Client: Which surface of the target does this antibody Fv cover? The target is a DUF2922 domain-containing protein from Rummeliibacillus, possibly just one domain of it.

Target: MAKVLQLQFKTAGGANCSLSIDTPKDNLTTAEVYQVMNTILSNNVFEIEGSPLSEIVGARYVERNVTELKA

Starting design: VH: QVQLVQSGAEVKKPGSSVKVSCKASGYTFTNYPLNWVRQAPGQGLEWMGRVLPRRGRTDYAEKFKKRVTITADKSTSTAYMELSSLRSEDTAVYYCARLDLLKLYFDYWGQGTLVTVSS VL: EIVLTQSPDFQSVTPKEKVTITCSANSALAYIYWYQQKPDQSPKLWVHGVLPEQSGVPSRFSGSGSGTDFTLTINSLEAEDAATYYCHHTYGLPYTFGGGTKVEIK

Folding the sequences together gives this model.
């Protein structure tokens, strides 16, 4: 049901890190999404175990769908 | 619940200093930048600077760089903004505001502190 | 430094009519933010350029634009919309605001 925008980064130490935005607007352009990601990097506010985010890996929409089976 | 509660209004003479506090609650203080924004009567919003509380790193707008000091006390979850060499044009409401880590906008604001500078 | 220039400084508008506020940046951005401030209150985020709308923001508000020119539109003005609106960015330091647009009910 809920769709999230998953932002994927690496830290300076090489660890993978994903940040998720709940209920993103539909039809965001690549430019818009990458400005969000570059803004996160340029503001330098996130660390994982003392290692700051250093590079963008990618972004994707993630959606979970559940279909019930008849009993 | 995120709250930012600021110290009370102040009246100051030109040439003196003011130190405004901003006590944070309802979130992990060291995980969010705290910003200071002021608004002179009838005027717009003006960003003054920020602190990243975990390590005390600061960034200041060039206009204020020589007169402002922003600090954070992790043990009390409180940020401070001190503005020195006050002039009449420093009369304003001073706000603290938290930066949202993902969307990078100011999601919670303090109630504002009026600082009046007059002879 | 990114400078945001708002226009107009002030509008007095008849209820139900359309309000258009512009914000021009001196360098290219994909989006900006809009804040609403009522008298004697702290500003609050009102319109996101690209990210989820906050609960309680009426659908009559919309933001558009990219590059250097951005617009906040109120399709049919309501009395509670009388406020000052600011554009804002946090792409890099220093963070800056537009000069504000005061909207009043005529």
């Amino acid at each position: 049901m809920a769709k999230v925008l998953q932002l994927q980064f690496k830290t300076a130490g090489g660890a993978n890190c994903s940040l998720s935005i709940d209920t993103p607007k539909d039809n965001l352009t690549t430019a818009e999404v990458y400005q969000v990601m570059n803004t996160i990097l340029s503001n330098n506010v996130f660390e994982i175990e003392g290692s700051p985010l250093s590079e963008i890996v990618g972004a994707r929409y993630v959606e979970r769908n559940v279909t019930e089976l008849k009993a | 619940q995120v709250q930012l509660v600021q110290s009370g209004a102040e009246v100051k003479k030109p040439g003196s200093s003011v130190k405004v506090s901003c006590k944070a609650s309802g979130y992990t203080f060291t995980n969010y930048p705290l910003n200071w924004v002021r608004q002179a009567p009838g005027q717009g919003l003006e960003w003054m600077g920020r602190v990243l509380p975990r390590r005390g790193r600061t960034d200041y707008a060039e206009k204020f760089k020589k007169r402002v000091t922003i600090t954070a006390d992790k043990s009390t979850s409180t940020a401070y903004m001190e503005l020195s060499s006050l002039r009449s044009e420093d009369t304003a409401v001073y706000y603290c505001a938290r930066l949202d880590l993902l969307k990078l906008y100011f999601d919670y604001w303090g109630q504002g502190t009026l600082v009046t500078v007059s002879s | 430094e990114i400078v945001l220039t708002q226009s107009p400084d002030f509008q007095s508008v008849t209820p139900k009519e359309k309000v258009t506020i512009t914000c021009s940046a001196n360098s290219a951005l994909a989006y900006i933010y809009w804040y609403q401030q009522k008298p004697d209150q702290s500003p609050k985020l009102w319109v996101h350029g690209v990210l989820p709308e906050q609960s309680g923001v009426p659908s009559r508000f919309s933001g558009s634009g990219s590059g250097t020119d951005f617009t906040l539109t109120i399709n049919s003005l309501e009395a509670e919309d009388a406020a000052t609106y600011y554009c804002h960015h946090t792409y890099g330091l220093p963070y800056t605001f537009g000069g504000g647009t005061k909207v009043e009910i005529k």

Consultant: It covers one face of a helix, the loops on either side and part of a strand. VL lies over the target's Lys25, Gln35 and Val36, while VH reaches Val45, Phe46 and Glu47. Both meet Asn43. Numbering is sequential along each chain. All structures and binding effects here are predictions and may be mistaken. Each candidate is compared with the reference, the best design so far.

Client: What does VH R57K do?

Consultant: It is level with the starting design by the score. Arg57 in CDR-H2 only grazes the target's Asn43 and Asn44, and lysine keeps the charge but finds no lasting partner. There seems little to lose here, and the reference stays.

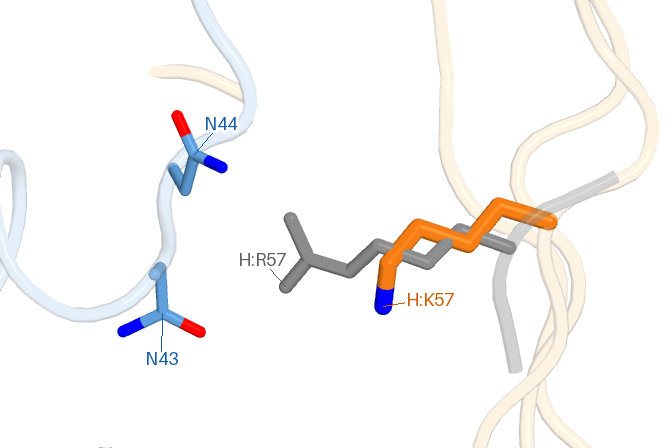
VH R57K beside target Asn43 and Asn44, with the old side chain gray, the new one orange and target residues blue. Throughout, dashed lines are the polar contacts of just the one model drawn; only those that persist from model to model count as bonds in the text.

Client: And VH R54N with VL P52T?

Consultant: That candidate is far superior by the score and becomes the reference. In CDR-H2, Asn54 gives up the arginine's salt bridge to target Glu47, though VH Arg55 keeps its own. In CDR-L2, Pro52 rests on target Thr23 and Pro24, whereas threonine touches only Thr23. Neighbouring VL Leu51 gains contact with target Leu28 and Val33, and VL Tyr31 with Thr39. Removing proline may let the loop settle more snugly, but neither replacement is tested alone. Both carry forward.

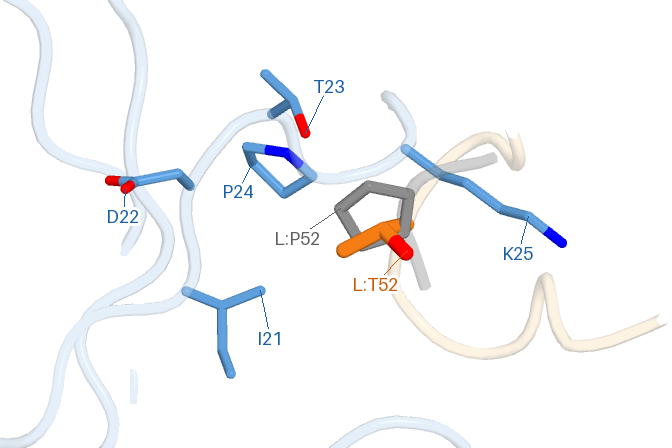
VL P52T with the target stretch from Ile21 to Lys25.

Client: How about VH L52N with VL Y31F?

Consultant: The score has it even with the reference, which stays. In CDR-H2, Asn52 trades leucine's packing against target Val45 for a hydrogen bond to that residue's backbone. In CDR-L1, phenylalanine lies on target Val36 and Thr39 just as tyrosine does, suggesting that the hydroxyl is dispensable.

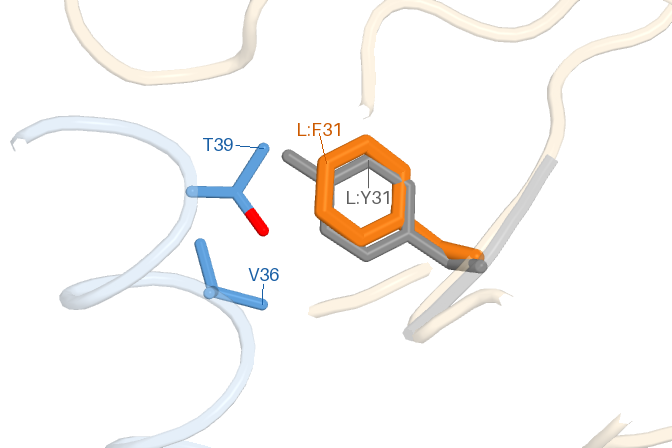
VL Y31F with target Val36 and Thr39.

Client: What happens with VL A30S?

Consultant: It ties by the score and is not kept. Ala30 in CDR-L1 leans on target Gln35. Serine preserves that and adds hydrogen bonds to Gln35 and the backbone of target Ala31, while VL Tyr31 loses Thr39 and VL Thr52 loses Thr23. The new bonds may merely replace bonds to water.

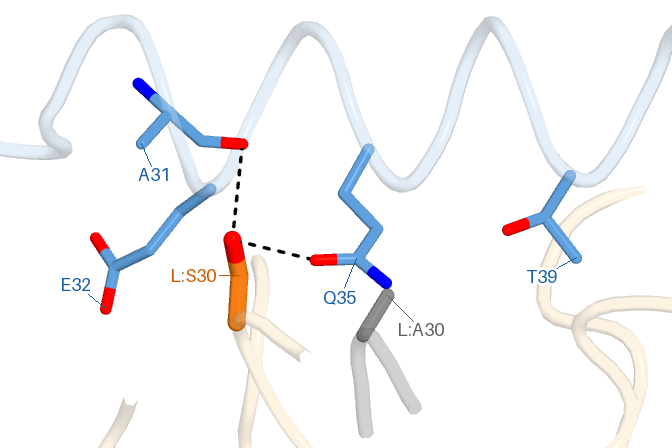
VL A30S with target Ala31, Glu32, Gln35 and Thr39.

Client: What about VL Y31R?

Consultant: By the score it is far inferior. Tyrosine spans Val36 and Thr39 on the target helix, but arginine holds only Val36. A flexible, charged side chain probably makes a poor substitute for a flat ring on this uncharged patch.

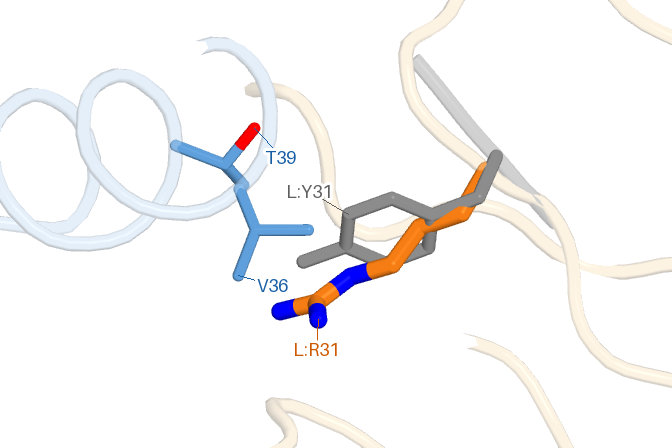
VL Y31R with target Val36 and Thr39.

Client: Suppose VL Y31F is paired with VH L52V?

Consultant: The score is essentially unchanged, and so is the reference. Phenylalanine again covers target Val36 and Thr39. Valine, shorter than leucine, scarcely reaches target Val45, so close packing from VH position 52 appears optional.

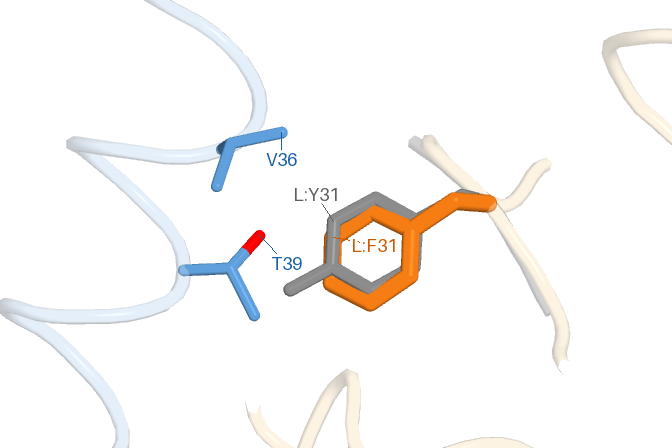
VL Y31F, from the candidate with VH L52V, beside target Val36 and Thr39.

Client: How does VH R50W with VL L51I fare?

Consultant: It is inferior by the score. Arg50 in CDR-H2 donates a hydrogen bond to the backbone of target Asn43, and tryptophan abandons it to lie against Val45. VL Ile51 retains leucine's backbone bond to target Lys25 and its contacts with Leu28 and Val36, but exchanges Val33 for Ile21 and Glu32. Either the lost hydrogen bond or isoleucine's different branching could be responsible.

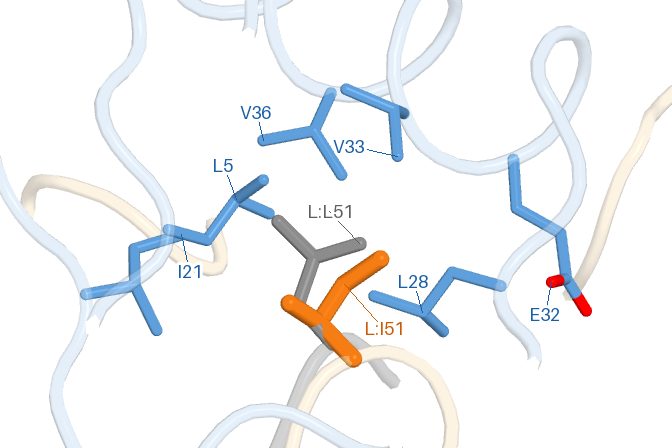
VL L51I with target Leu5, Ile21, Leu28, Glu32, Val33 and Val36.

Client: And VH L104G?

Consultant: It matches the reference by the score, without displacing it. Leu104 in CDR-H3 sits against target Thr39, Ile40 and Asn43, and glycine loses all of that. VL Ala30 picks up contacts with target Ala31, Glu32 and Gln35, which might compensate, though other VL contacts lapse. The contacts do not fully explain the tie.

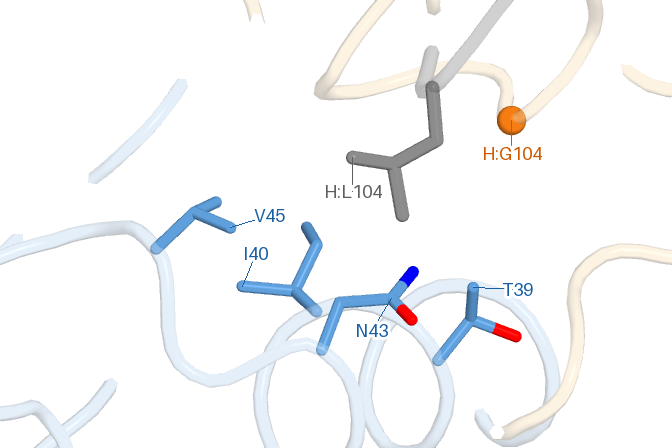
VH L104G with target Thr39, Ile40, Asn43 and Val45.

Client: What comes of VH R50Y with VL A30Q?

Consultant: This candidate is far inferior by the score. The prediction cannot place it reliably on the target, so its contacts are unknown. It removes the arginine that bonds to target Asn43 and puts a longer side chain where alanine meets target Gln35. Lost bonding and crowding are both plausible, and I cannot separate them.

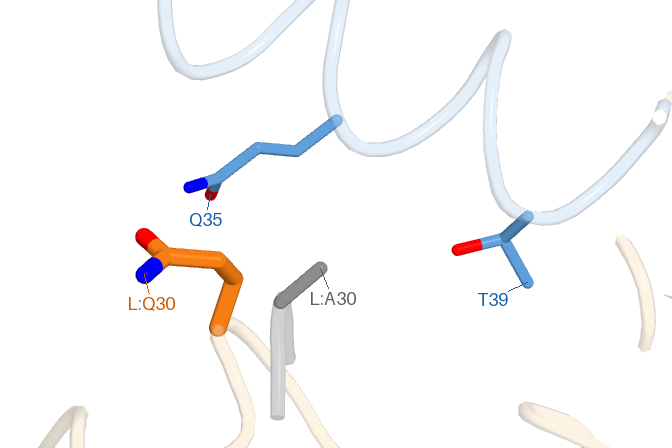
VL A30Q with target Gln35 and Thr39.

Client: What does VL L51E do?

Consultant: The score marks it far inferior, again without a trustworthy binding arrangement. In the reference, Leu51 nestles among the target's Leu28, Val33 and Val36. Glutamate would bring a negative charge into that hydrophobic cluster, close to target Glu32, and shedding its water there is probably costly.

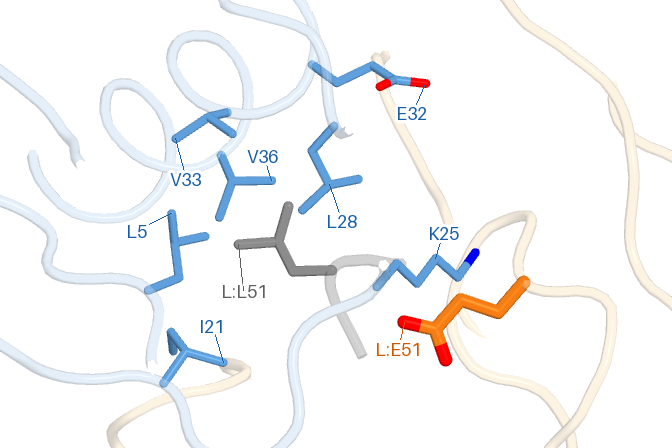
VL L51E, laid onto the reference's pose, with target Ile21, Lys25, Leu28, Glu32, Val33 and Val36.

Client: How about VH R50L with VL Y31L?

Consultant: Together they are far inferior by the score. VH Leu50 cannot make arginine's hydrogen bond to target Asn43 and only brushes Val45. VL Leu31 keeps target Thr39 but misses Val36. The salt bridge from VH Arg55 to Glu47 also disappears, and VL Glu53 comes near the like-charged target Asp26. The result fits a need for Arg50, for a ring at VL 31, or for both.

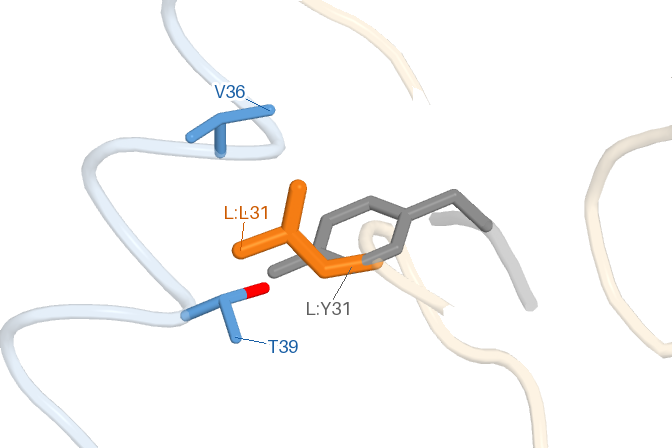
VL Y31L with target Val36 and Thr39.

Client: And VH L101A?

Consultant: It is on a par with the reference by the score and is not adopted. Leu101 in CDR-H3 touches target Val45 and Phe46, while alanine keeps only Phe46. The leucine's reach to Val45 seems to add little.

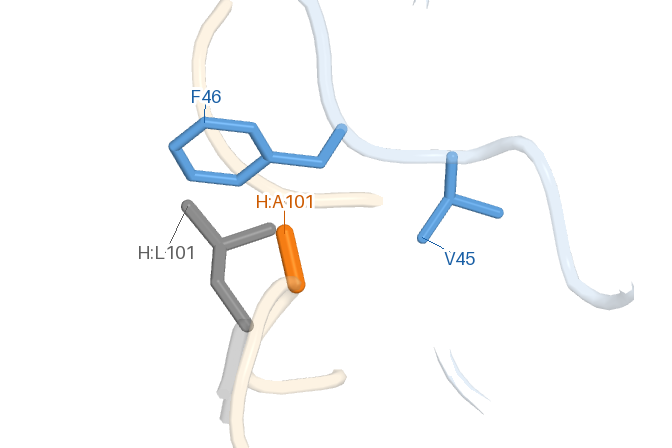
VH L101A with target Val45 and Phe46.

Client: What about VH L99F with VL V50L?

Consultant: That pair comes out far inferior by the score. Leu99 in CDR-H3 skims target Asn43 and Val45, and phenylalanine skims only Asn43. In CDR-L2, Leu50 keeps valine's backbone bond to target Lys25. Elsewhere, VL Leu51 gains Leu5 and Ile21, but VH Leu104 loses Asn43, VL Tyr31 loses Thr39 and VL Thr52 loses Thr23. The added bulk may shift the fit, although the contacts single out neither replacement.

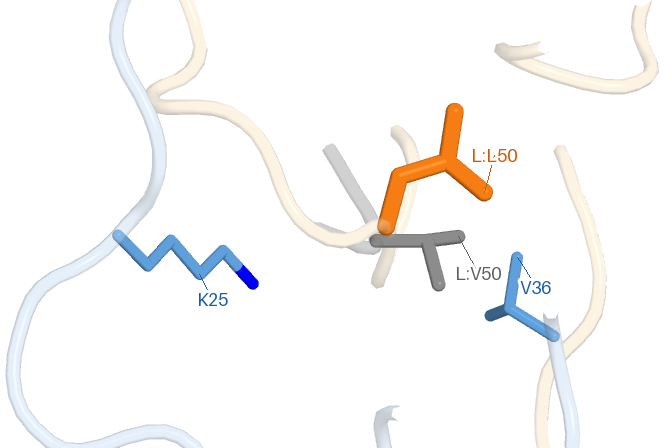
VL V50L with target Lys25 and Val36.

Client: How does VH L101N fare?

Consultant: There is no real difference by the score, so the reference holds. Like alanine, asparagine stays against target Phe46 and lets go of Val45. This position apparently accepts a polar side chain as well as a small one.

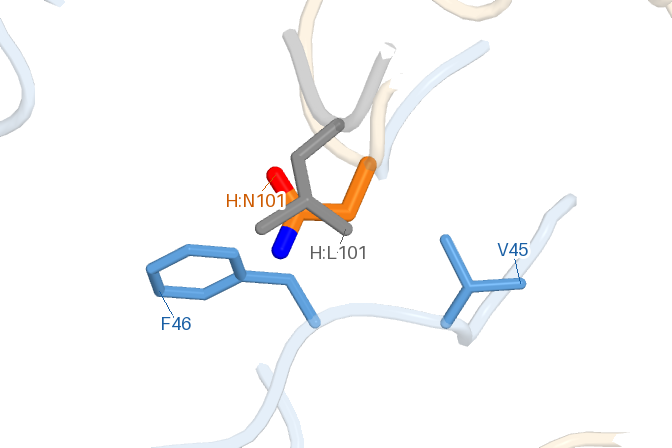
VH L101N with target Val45 and Phe46.

Client: And VL Y91G?

Consultant: It is superior by the score and becomes the reference. Tyr91 in CDR-L3 bonds through its backbone to target Ser42, whereas glycine only lightly touches Thr39, Ser42 and Asn43. No new contact explains the gain. Losing the ring may relieve crowding, or glycine may allow a more comfortable loop shape.

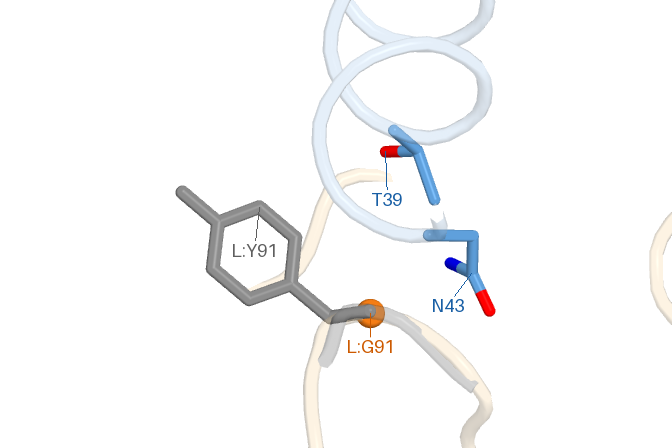
VL Y91G with target Thr39 and Asn43.

Client: Which design is best overall?

Consultant: The one carrying VH R54N, VL P52T and VL Y91G. It is far superior to the start by the score, and its predicted interface is moderately confident.

Final design: VH: QVQLVQSGAEVKKPGSSVKVSCKASGYTFTNYPLNWVRQAPGQGLEWMGRVLPNRGRTDYAEKFKKRVTITADKSTSTAYMELSSLRSEDTAVYYCARLDLLKLYFDYWGQGTLVTVSS VL: EIVLTQSPDFQSVTPKEKVTITCSANSALAYIYWYQQKPDQSPKLWVHGVLTEQSGVPSRFSGSGSGTDFTLTINSLEAEDAATYYCHHTGGLPYTFGGGTKVEIK

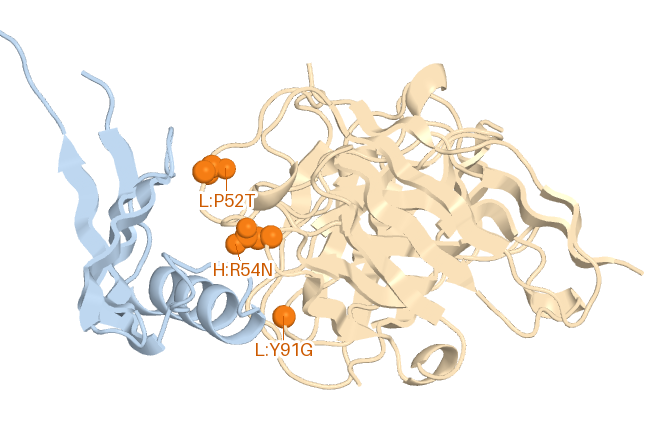
The final complex, with the target pale blue, the binder pale orange and the side chains that differ from the start as orange spheres.

Client: So what does this target want from a binder?

Consultant: The predictions favor a hydrophobic side chain, here leucine, at VL 51 among target Ile21, Leu28, Val33 and Val36, and an aromatic ring at VL 31 across Val36 and Thr39. The best design also bonds its CDR-L2 backbone to Thr23 and Lys25, and surrounds Asn43 with hydrogen bonds from VH Arg50, VL Thr90 and VL Tyr95. Arg50 looks worth keeping, since every candidate lacking it is inferior, though each carries another replacement too.

They also favor glycine over tyrosine at VL 91, and VH Asn54 with VL Thr52 as a pair, leaving VH Arg55 to meet Glu47. VH 52, 57, 101 and 104 tolerate the changes tried, and VL 30 accepts alanine or serine. Avoid glutamate at VL 51 and arginine at VL 31, and be wary of enlarging VH 99 and VL 50 together.